How does a small helical protein grip a surface where aromatic and aliphatic side chains sit on loops, among charged groups and backbone that need polar partners? That is the problem posed by this site on an MmcQ/YjbR family DNA-binding protein. Nothing here is measured: every structure and every outcome is computed.

Target sequence: MTRQAKHGLSAAQLDALCGHWPGVSRDTKWGVDRVFSVGSKMFAVMPSDGSEGGRLSCKVADQRFLELTDQPGIIPAPYLARAHWISIVEPQRFATAELEAFVLDAYTLVRAKLTKKLQAALGPLPTVKARK

Starting minibinder, 69 residues: MSLSERNKQEILAMAREVLRANGFSEDELRTFLRFVEFAFREMPNPAPVLYALLQDLDAARALIEEFRQ

The two are predicted to dock like this:
């Protein structure tokens, strides 16, 4: 299996993963940060140039926040701890598939807070593992 | 106007609109606006953080309480 040795997630990989998901946009107004939004609400952020070790910040489920921030390489996102955003500051500790799952979960959580009209217009979720 | 100043002005306007519409007091709003000014002085790229707070108002309330202290 070609994926077993892969760790981390680049900005290009993140764009390839989620850039085509329903309702996703990327806005160039954020300077060096690549910001991914669904329906104009942010769900994931990382530096586009690989700076800060390629840190990935994203929304997580309320019930997972304490468990995740207790792990090496993950901290509460600065100023966003109460929003239950994490920063994965050592992404090389994680398989790329794990980081991709974090991104899908973040998209799913933020999309669920959009208006019902907008959610209906977006159609089915890209994957089925939204319950983690 | 620089990109940073444009982002700050957008965030200040959004904060006034969103927080007032959602039952924040004028004192709470004033505190949040002070945090916006602080963030633009002290953080290298504060806009994503500030926008994330405005999309999660429970977090914005908690931040206001912590920043006031």
């Amino acid at each position: 299996m070609t994926r077993q040795a892969k760790h981390g997630l680049s900005a290009a990989q993140l764009d390839a993963l989620c850039g085509h998901w329903p309702g996703v946009s990327r806005d160039t107004k954020w300077g060096v940060d690549r910001v991914f939004s669904v329906g104009s609400k942010m769900f994931a952020v990382m530096p586009s140039d690989g700076s800060e070790g390629g840190r990935l910040s994203c929304k997580v489920a309320d019930q997972r926040f304490l468990e995740l921030t207790d792990q090496p390489g993950i901290i509460p996102a600065p100023y966003l701890a109460r929003a239950h955003w994490i920063s994965i500051v050592e992404p090389q500790r994680f398989a790329t598939a794990e980081l991709e799952a974090f991104v899908l979960d973040a998209y799913t959580l933020v999309r669920a807070k959009l208006t019902k009209k907008l959610q209906a217009a977006l159609g089915p979720l890209p994957t089925v593992k939204a319950r983690k | 106007m620089s990109l940073s100043e444009r982002n700050k002005q957008e965030i200040l306007a959004m904060a006034r609109e969103v927080l007032r519409a959602n039952g924040f007091s004028e004192d709470e709003l004033r505190t949040f606006l002070r945090f916006v000014e602080f963030a633009f002085r002290e953080m290298p790229n504060p806009a994503p953080v500030l926008y994330a707070l405005l999309q999660d108002l429970d977090a914005a309330r908690a931040l206001i309480e912590e920043f006031r202290q």

At the outset, the binder's third helix lies across target Trp30, Met42, Leu80 and Trp85, its second helix meets target Tyr79, and its fourth reaches target Arg82. Each mutant is made from the parent sequence, meaning the best design so far, and its mutations carry forward only if it improves on that parent.

The M43S mutant is predicted to lose affinity for the target. Binder Met43, in the loop after helix 2, rests against target Tyr79, while the serine mutant cannot be placed reliably. Serine is probably too short and polar to cover that ring.

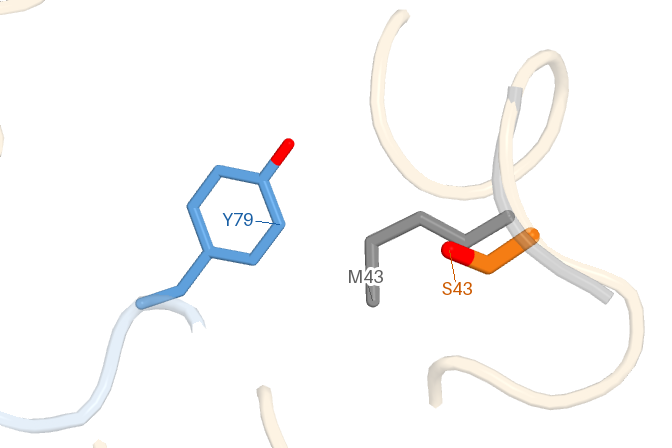
M43S overlaid on the parent's pose beside target Tyr79, with the old side chain gray, the new one orange and the target blue. Only one of the repeated predictions is pictured each time, with dashes for its possible hydrogen bonds; the text goes by what most predictions agree on, which may be fewer bonds.

With A52P, the binder is expected to bind more tightly. Ala52 in binder helix 3 touches target Leu80 and Trp85; proline keeps both and adds target Met42, while binder Val49 shifts from target Leu80 to Tyr79. Proline often strains a helix, but fuller nonpolar packing seems to outweigh that here. A52P is kept.

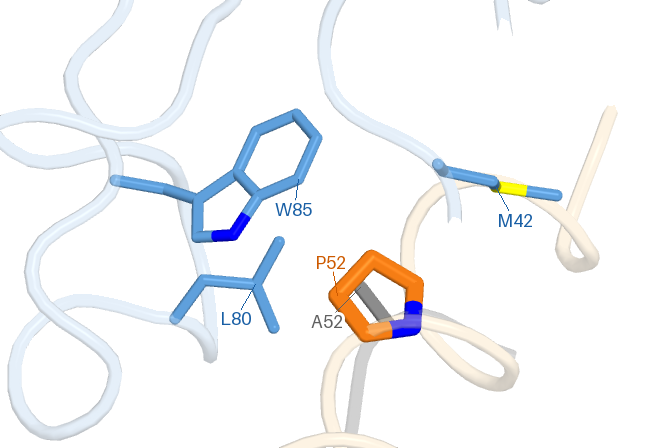
A52P among target Met42, Leu80 and Trp85.

With V49Y and L53Y together, computed binding comes out far stronger than for the parent sequence. Where valine met only target Tyr79, binder Tyr49 spans target Ala77, Pro78, Tyr79 and Leu80 and hydrogen-bonds to target Arg55. One turn along helix 3, Tyr53 retains leucine's contact with target Leu80 and adds a hydrogen bond to the target's Tyr79 backbone. Among other shifts, binder Glu42 gains a hydrogen bond to target Tyr79, and binder Ala59 and Ala62 leave target Arg82. Large rings with polar tips appear to suit this loop, though neither mutation can be credited alone. Both carry forward.

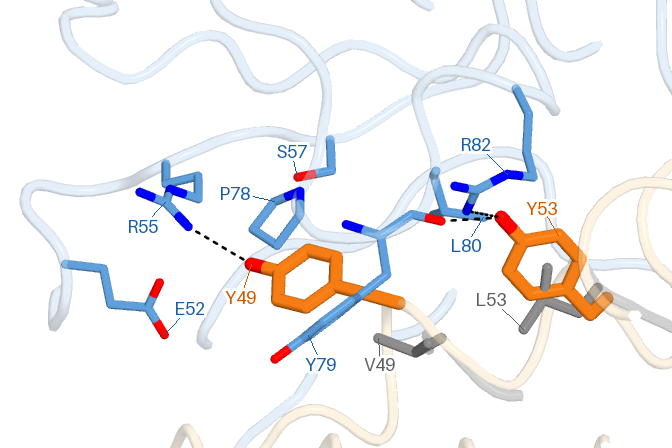
V49Y and L53Y with target Arg55, Pro78, Tyr79, Leu80 and their neighbors.

Swapped into the parent sequence, A47G severely impairs predicted binding. Ala47 in binder helix 3 sets its methyl group against target Trp30, and the glycine mutant has no dependable bound arrangement. Lost packing and a floppier helix are both plausible causes.

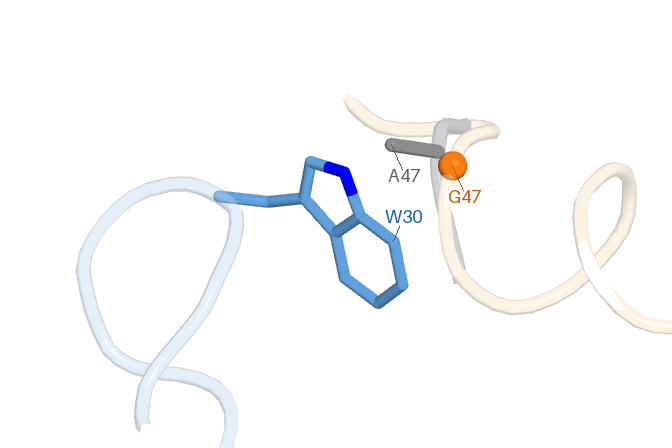
A47G beside target Trp30.

The N7I mutant probably binds worse, as modelled. In the parent, Asn7 of binder helix 1 both touches target Trp30 and hydrogen-bonds to its backbone. Isoleucine keeps the packing but cannot make the bond, which likely explains the decline. Binder Leu3 and Pro46 also lose touch with target Gly31 and Tyr79, respectively.

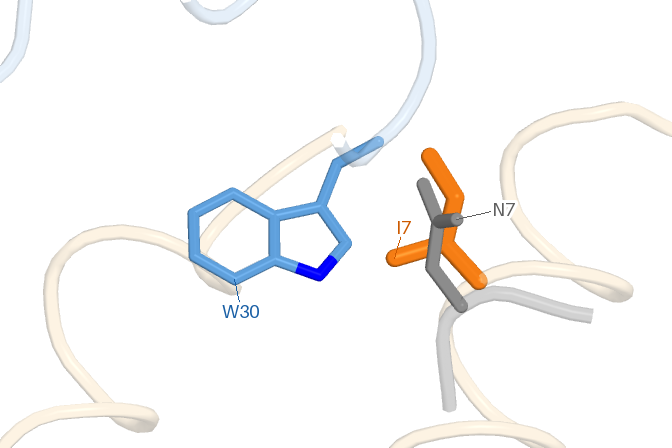
N7I next to target Trp30.

The modelled interaction of the E42F mutant loses a great deal of strength against the parent sequence. Glu42 in binder helix 2 hydrogen-bonds to target Tyr79, which phenylalanine only grazes. A new contact between binder Met43 and target Pro78 apparently cannot replace that polar link.

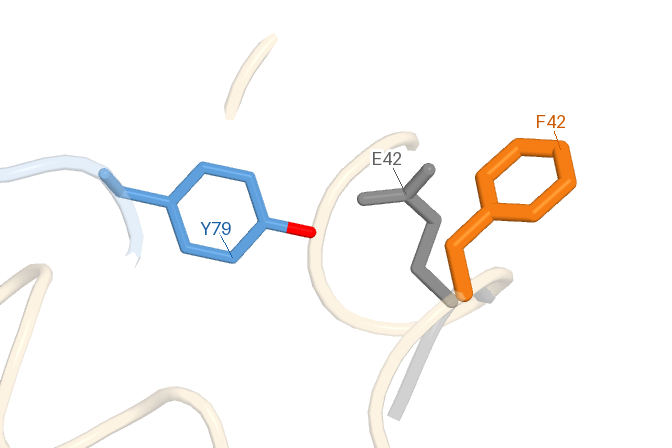
E42F near target Tyr79.

The Q55T mutant is predicted to lose affinity sharply. Gln55 in binder helix 3 lies against target Lys41 and Met42, hydrogen-bonding to the former through its own backbone and to the backbone of the latter. Threonine preserves the packing but neither bond, suggesting that glutamine's reach and amide matter.

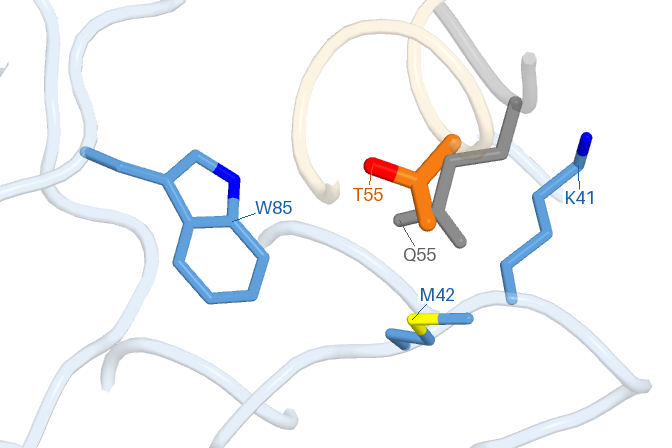
Q55T with target Lys41, Met42 and Trp85.

With Y53D, the binder is expected to bind much less tightly. Aspartate forms a salt bridge with target Arg82, but gives up tyrosine's contact with target Leu80 and its bond to the target's Tyr79 backbone. Binder Glu42 loses its hydrogen bond too. The charge pair seems poor compensation for a ring fitted to the loop.

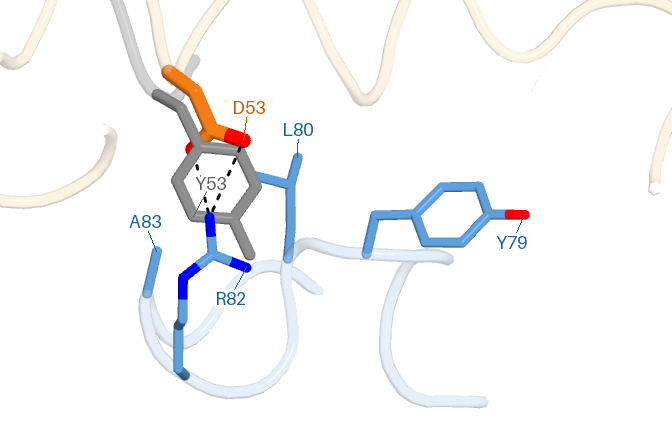
Y53D among target Tyr79, Leu80, Arg82 and Ala83.

With N7M, computed binding comes out far weaker than for the parent sequence. Methionine still touches target Trp30, but asparagine's bond to the backbone disappears, as does binder Pro46's contact with target Tyr79. A flexible nonpolar chain appears no better a substitute for the amide than a branched one.

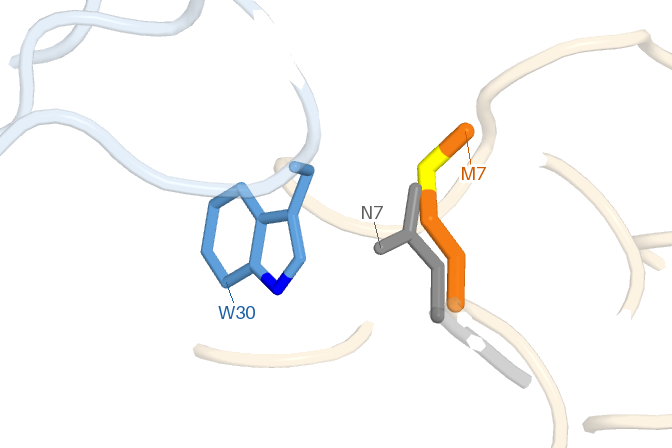
N7M alongside target Trp30.

Introduced into the parent sequence, A59E boosts predicted binding. Ala59 in binder helix 4 has no persistent partner in the parent, whereas glutamate reaches target Ala83; binder Tyr51 also picks up target Lys29. Negative charge may suit the neighborhood of target Arg82, although Glu59 shows no salt bridge. A59E joins the parent sequence.

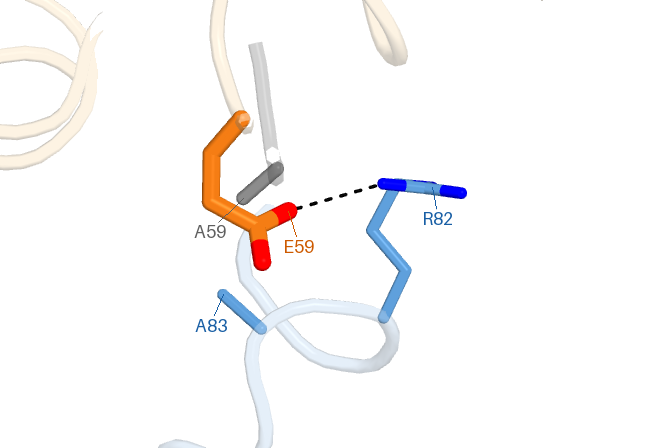
A59E beside target Arg82 and Ala83.

The mutant carrying N7E and E42W probably binds far worse, according to the prediction. Binder Asn7 and Glu42 supplied hydrogen bonds to the target's Trp30 backbone and Tyr79, respectively. With both replaced, the binder's placement is uncertain, and the loss cannot be apportioned.

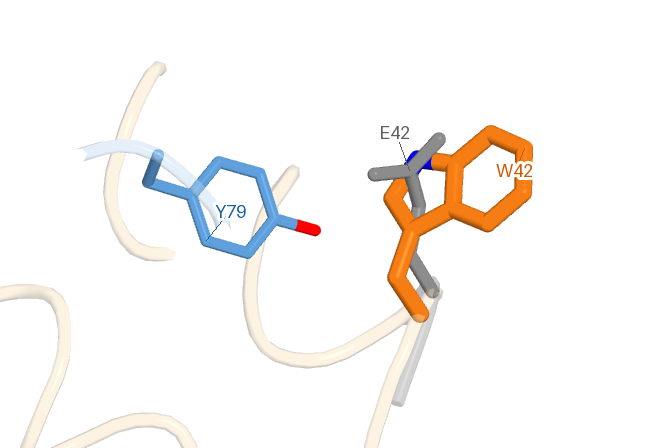
E42W overlaid on the parent's pose near target Tyr79.

With A47F and Y51I, the modelled interaction loses much of the parent's strength. Both helix 3 positions still touch target Trp30, and Ile51 retains target Met42, but tyrosine's contact with target Lys29 is gone. Binder Ile11 also leaves target Trp30. Phenylalanine may crowd the indole, or isoleucine may cover it less well.

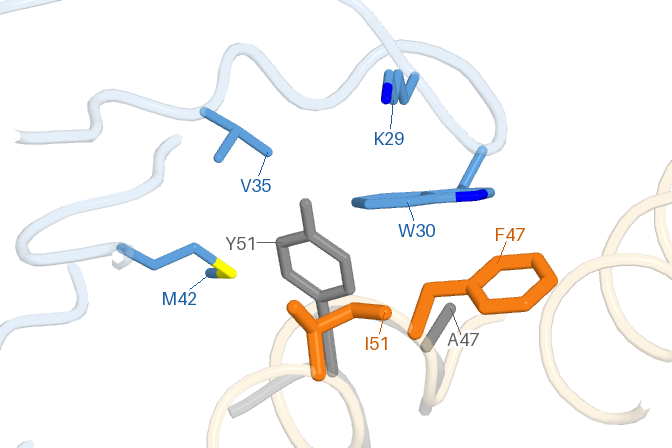
A47F and Y51I with target Lys29, Trp30, Val35 and Met42.

The mutant combining N7L and E59F is predicted to suffer a large loss of affinity. Binder Phe59 extends glutamate's contact with target Ala83 to Leu80 and Arg82. Binder Leu7, however, touches target Trp30 without bonding to its backbone, and binder Leu3, Ile11 and Pro46 lose contacts. The earlier single mutants cast suspicion on position 7, without clearing Phe59.

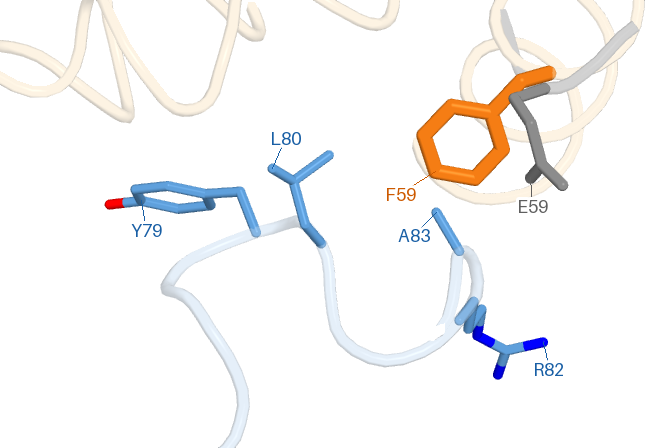
E59F among target Tyr79, Leu80, Arg82 and Ala83.

With Y49K and Q55I, the binder is expected to hold on far less tightly. The mutations remove the ring spanning target Ala77 to Leu80 and the amide that, in this parent, bonds to the backbone of target Ser40 and Met42. Either could be costly, but the resulting complex is too uncertain to interpret.

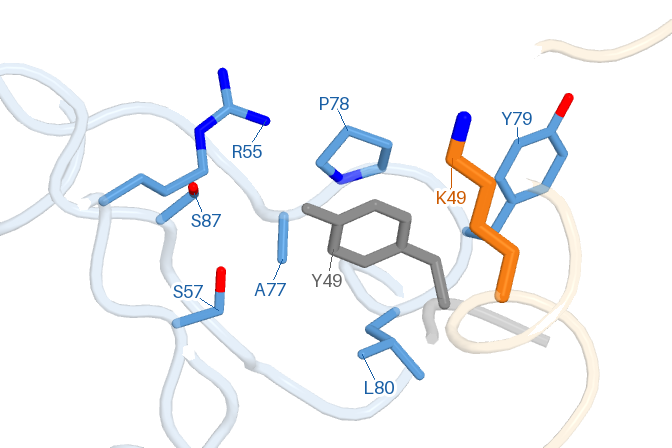
Y49K with target Arg55, Ala77, Pro78, Tyr79, Leu80 and nearby residues.

With Y53A and Q55Y, computed binding comes out much weaker than for the parent sequence. No trustworthy binding geometry emerges. Alanine presumably cannot reproduce tyrosine's hold on target Tyr79 and Leu80, and a bulky ring may fit poorly where glutamine met the target backbone.

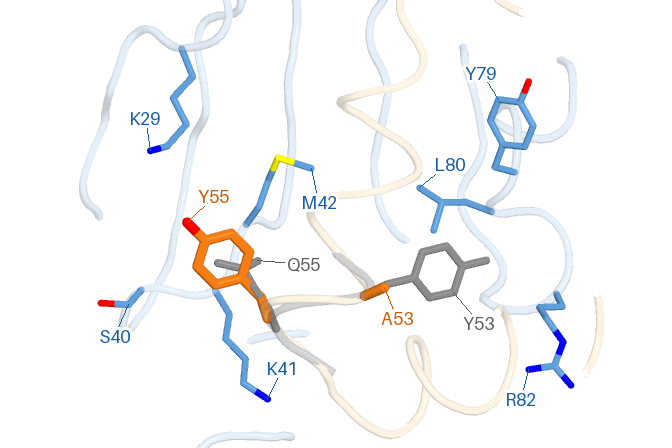
Y53A and Q55Y overlaid on the parent's pose, near target Ser40, Lys41, Met42, Tyr79 and Leu80.

Swapped into the parent sequence, N7D greatly impairs predicted binding. Aspartate matches asparagine's size and still touches target Trp30, yet the backbone hydrogen bond vanishes, and binder Ile11 and Pro46 lose their contacts. This suggests that the site needs asparagine's hydrogen-bond donor, which a carboxylate lacks, as do the nonpolar replacements.

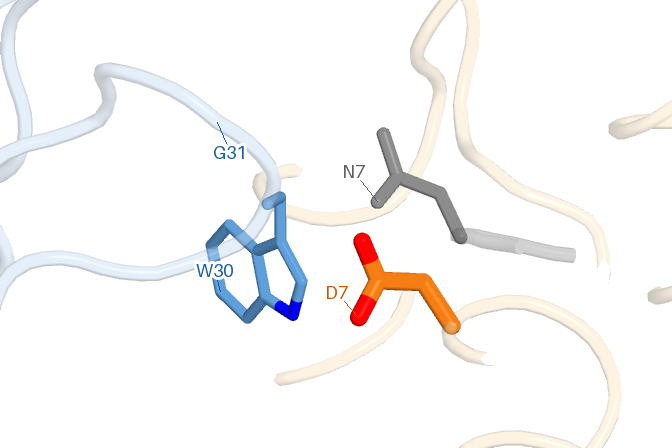
N7D beside target Trp30 and Gly31.

The mutant with A21E and Y51D probably binds much worse, as modelled. Position 21 in binder helix 1 makes no lasting target contact as either residue. Binder Asp51 keeps tyrosine's contacts with target Trp30 and Met42 and gains a salt bridge to target Lys29, but binder Pro52 leaves target Trp85 and binder Gln55 loses its bond to target Ser40. Putting charge against nonpolar side chains may be the cost, though A21E could contribute.

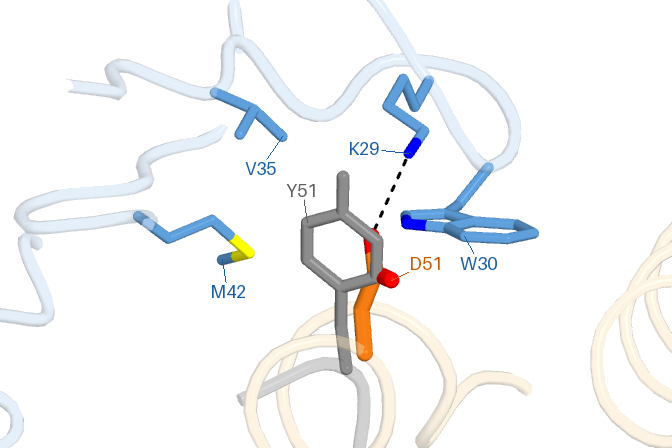
Y51D among target Lys29, Trp30, Val35 and Met42.

With F35Y and E42I, the computed interaction falls far below the parent's strength. In binder helix 2, Tyr35 meets target Tyr79 as phenylalanine did, while Ile42 merely brushes it and loses glutamate's hydrogen bond. The resemblance to E42F points to position 42, although F35Y is not tested alone.

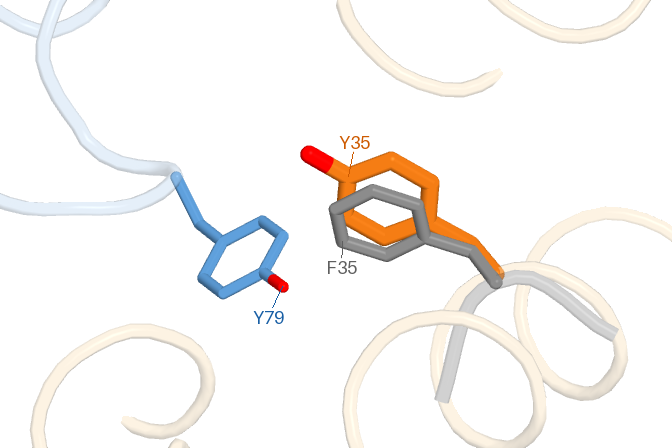
F35Y against target Tyr79.

The mutant bearing P46W and Y49L is predicted to lose affinity heavily. Binder Pro46, in the loop before helix 3, and binder Tyr49 both flank target Tyr79, and without them the binding mode is unresolved. Leucine has no hydroxyl for target Arg55, and tryptophan may distort the binder's loop.

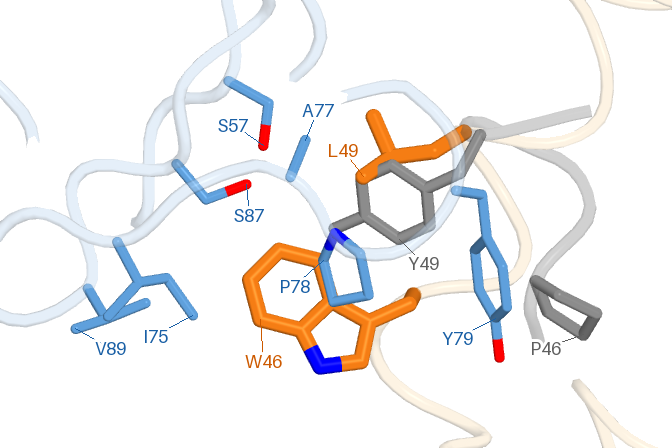
P46W and Y49L with target Ala77, Pro78, Tyr79 and surrounding residues.

The best design overall carries V49Y, A52P, L53Y and A59E. It is predicted to bind far better than the starting sequence, and its interface is modelled with confidence.

Final sequence: MSLSERNKQEILAMAREVLRANGFSEDELRTFLRFVEFAFREMPNPAPYLYPYLQDLDEARALIEEFRQ

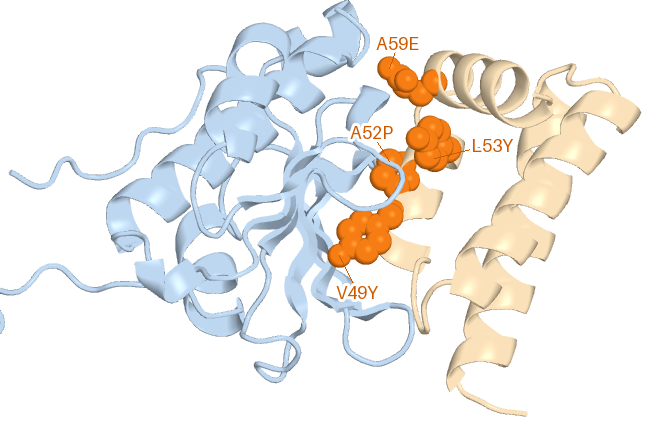
The final complex, with the target pale blue, the binder pale orange and the side chains changed by V49Y, A52P, L53Y and A59E as orange spheres.

The predictions favor a binder that surrounds target Trp30 and Tyr79 with close packing while hydrogen-bonding to the target backbone. Binder helix 3 carries most of the interface: tyrosines at 49 and 53 combine broad rings with polar tips, proline at 52 fills a nonpolar patch, and glutamine at 55 reaches the backbone around target Lys41. Against target Trp30, the preferred binder residues are alanine at 47 and, judging only from paired mutations, tyrosine at 51. Elsewhere in the binder, the predictions favor asparagine's amide at 7, glutamate at 42 to bond with target Tyr79, methionine at 43 to cover that ring, and glutamate at 59.

They disfavor trading those hydrogen-bonding side chains for nonpolar bulk, shortening the residues at binder positions 43, 47 and 55, and turning the amide at 7 into an acid. Nor do they favor exchanging an interface tyrosine for aspartate, even when a new salt bridge results.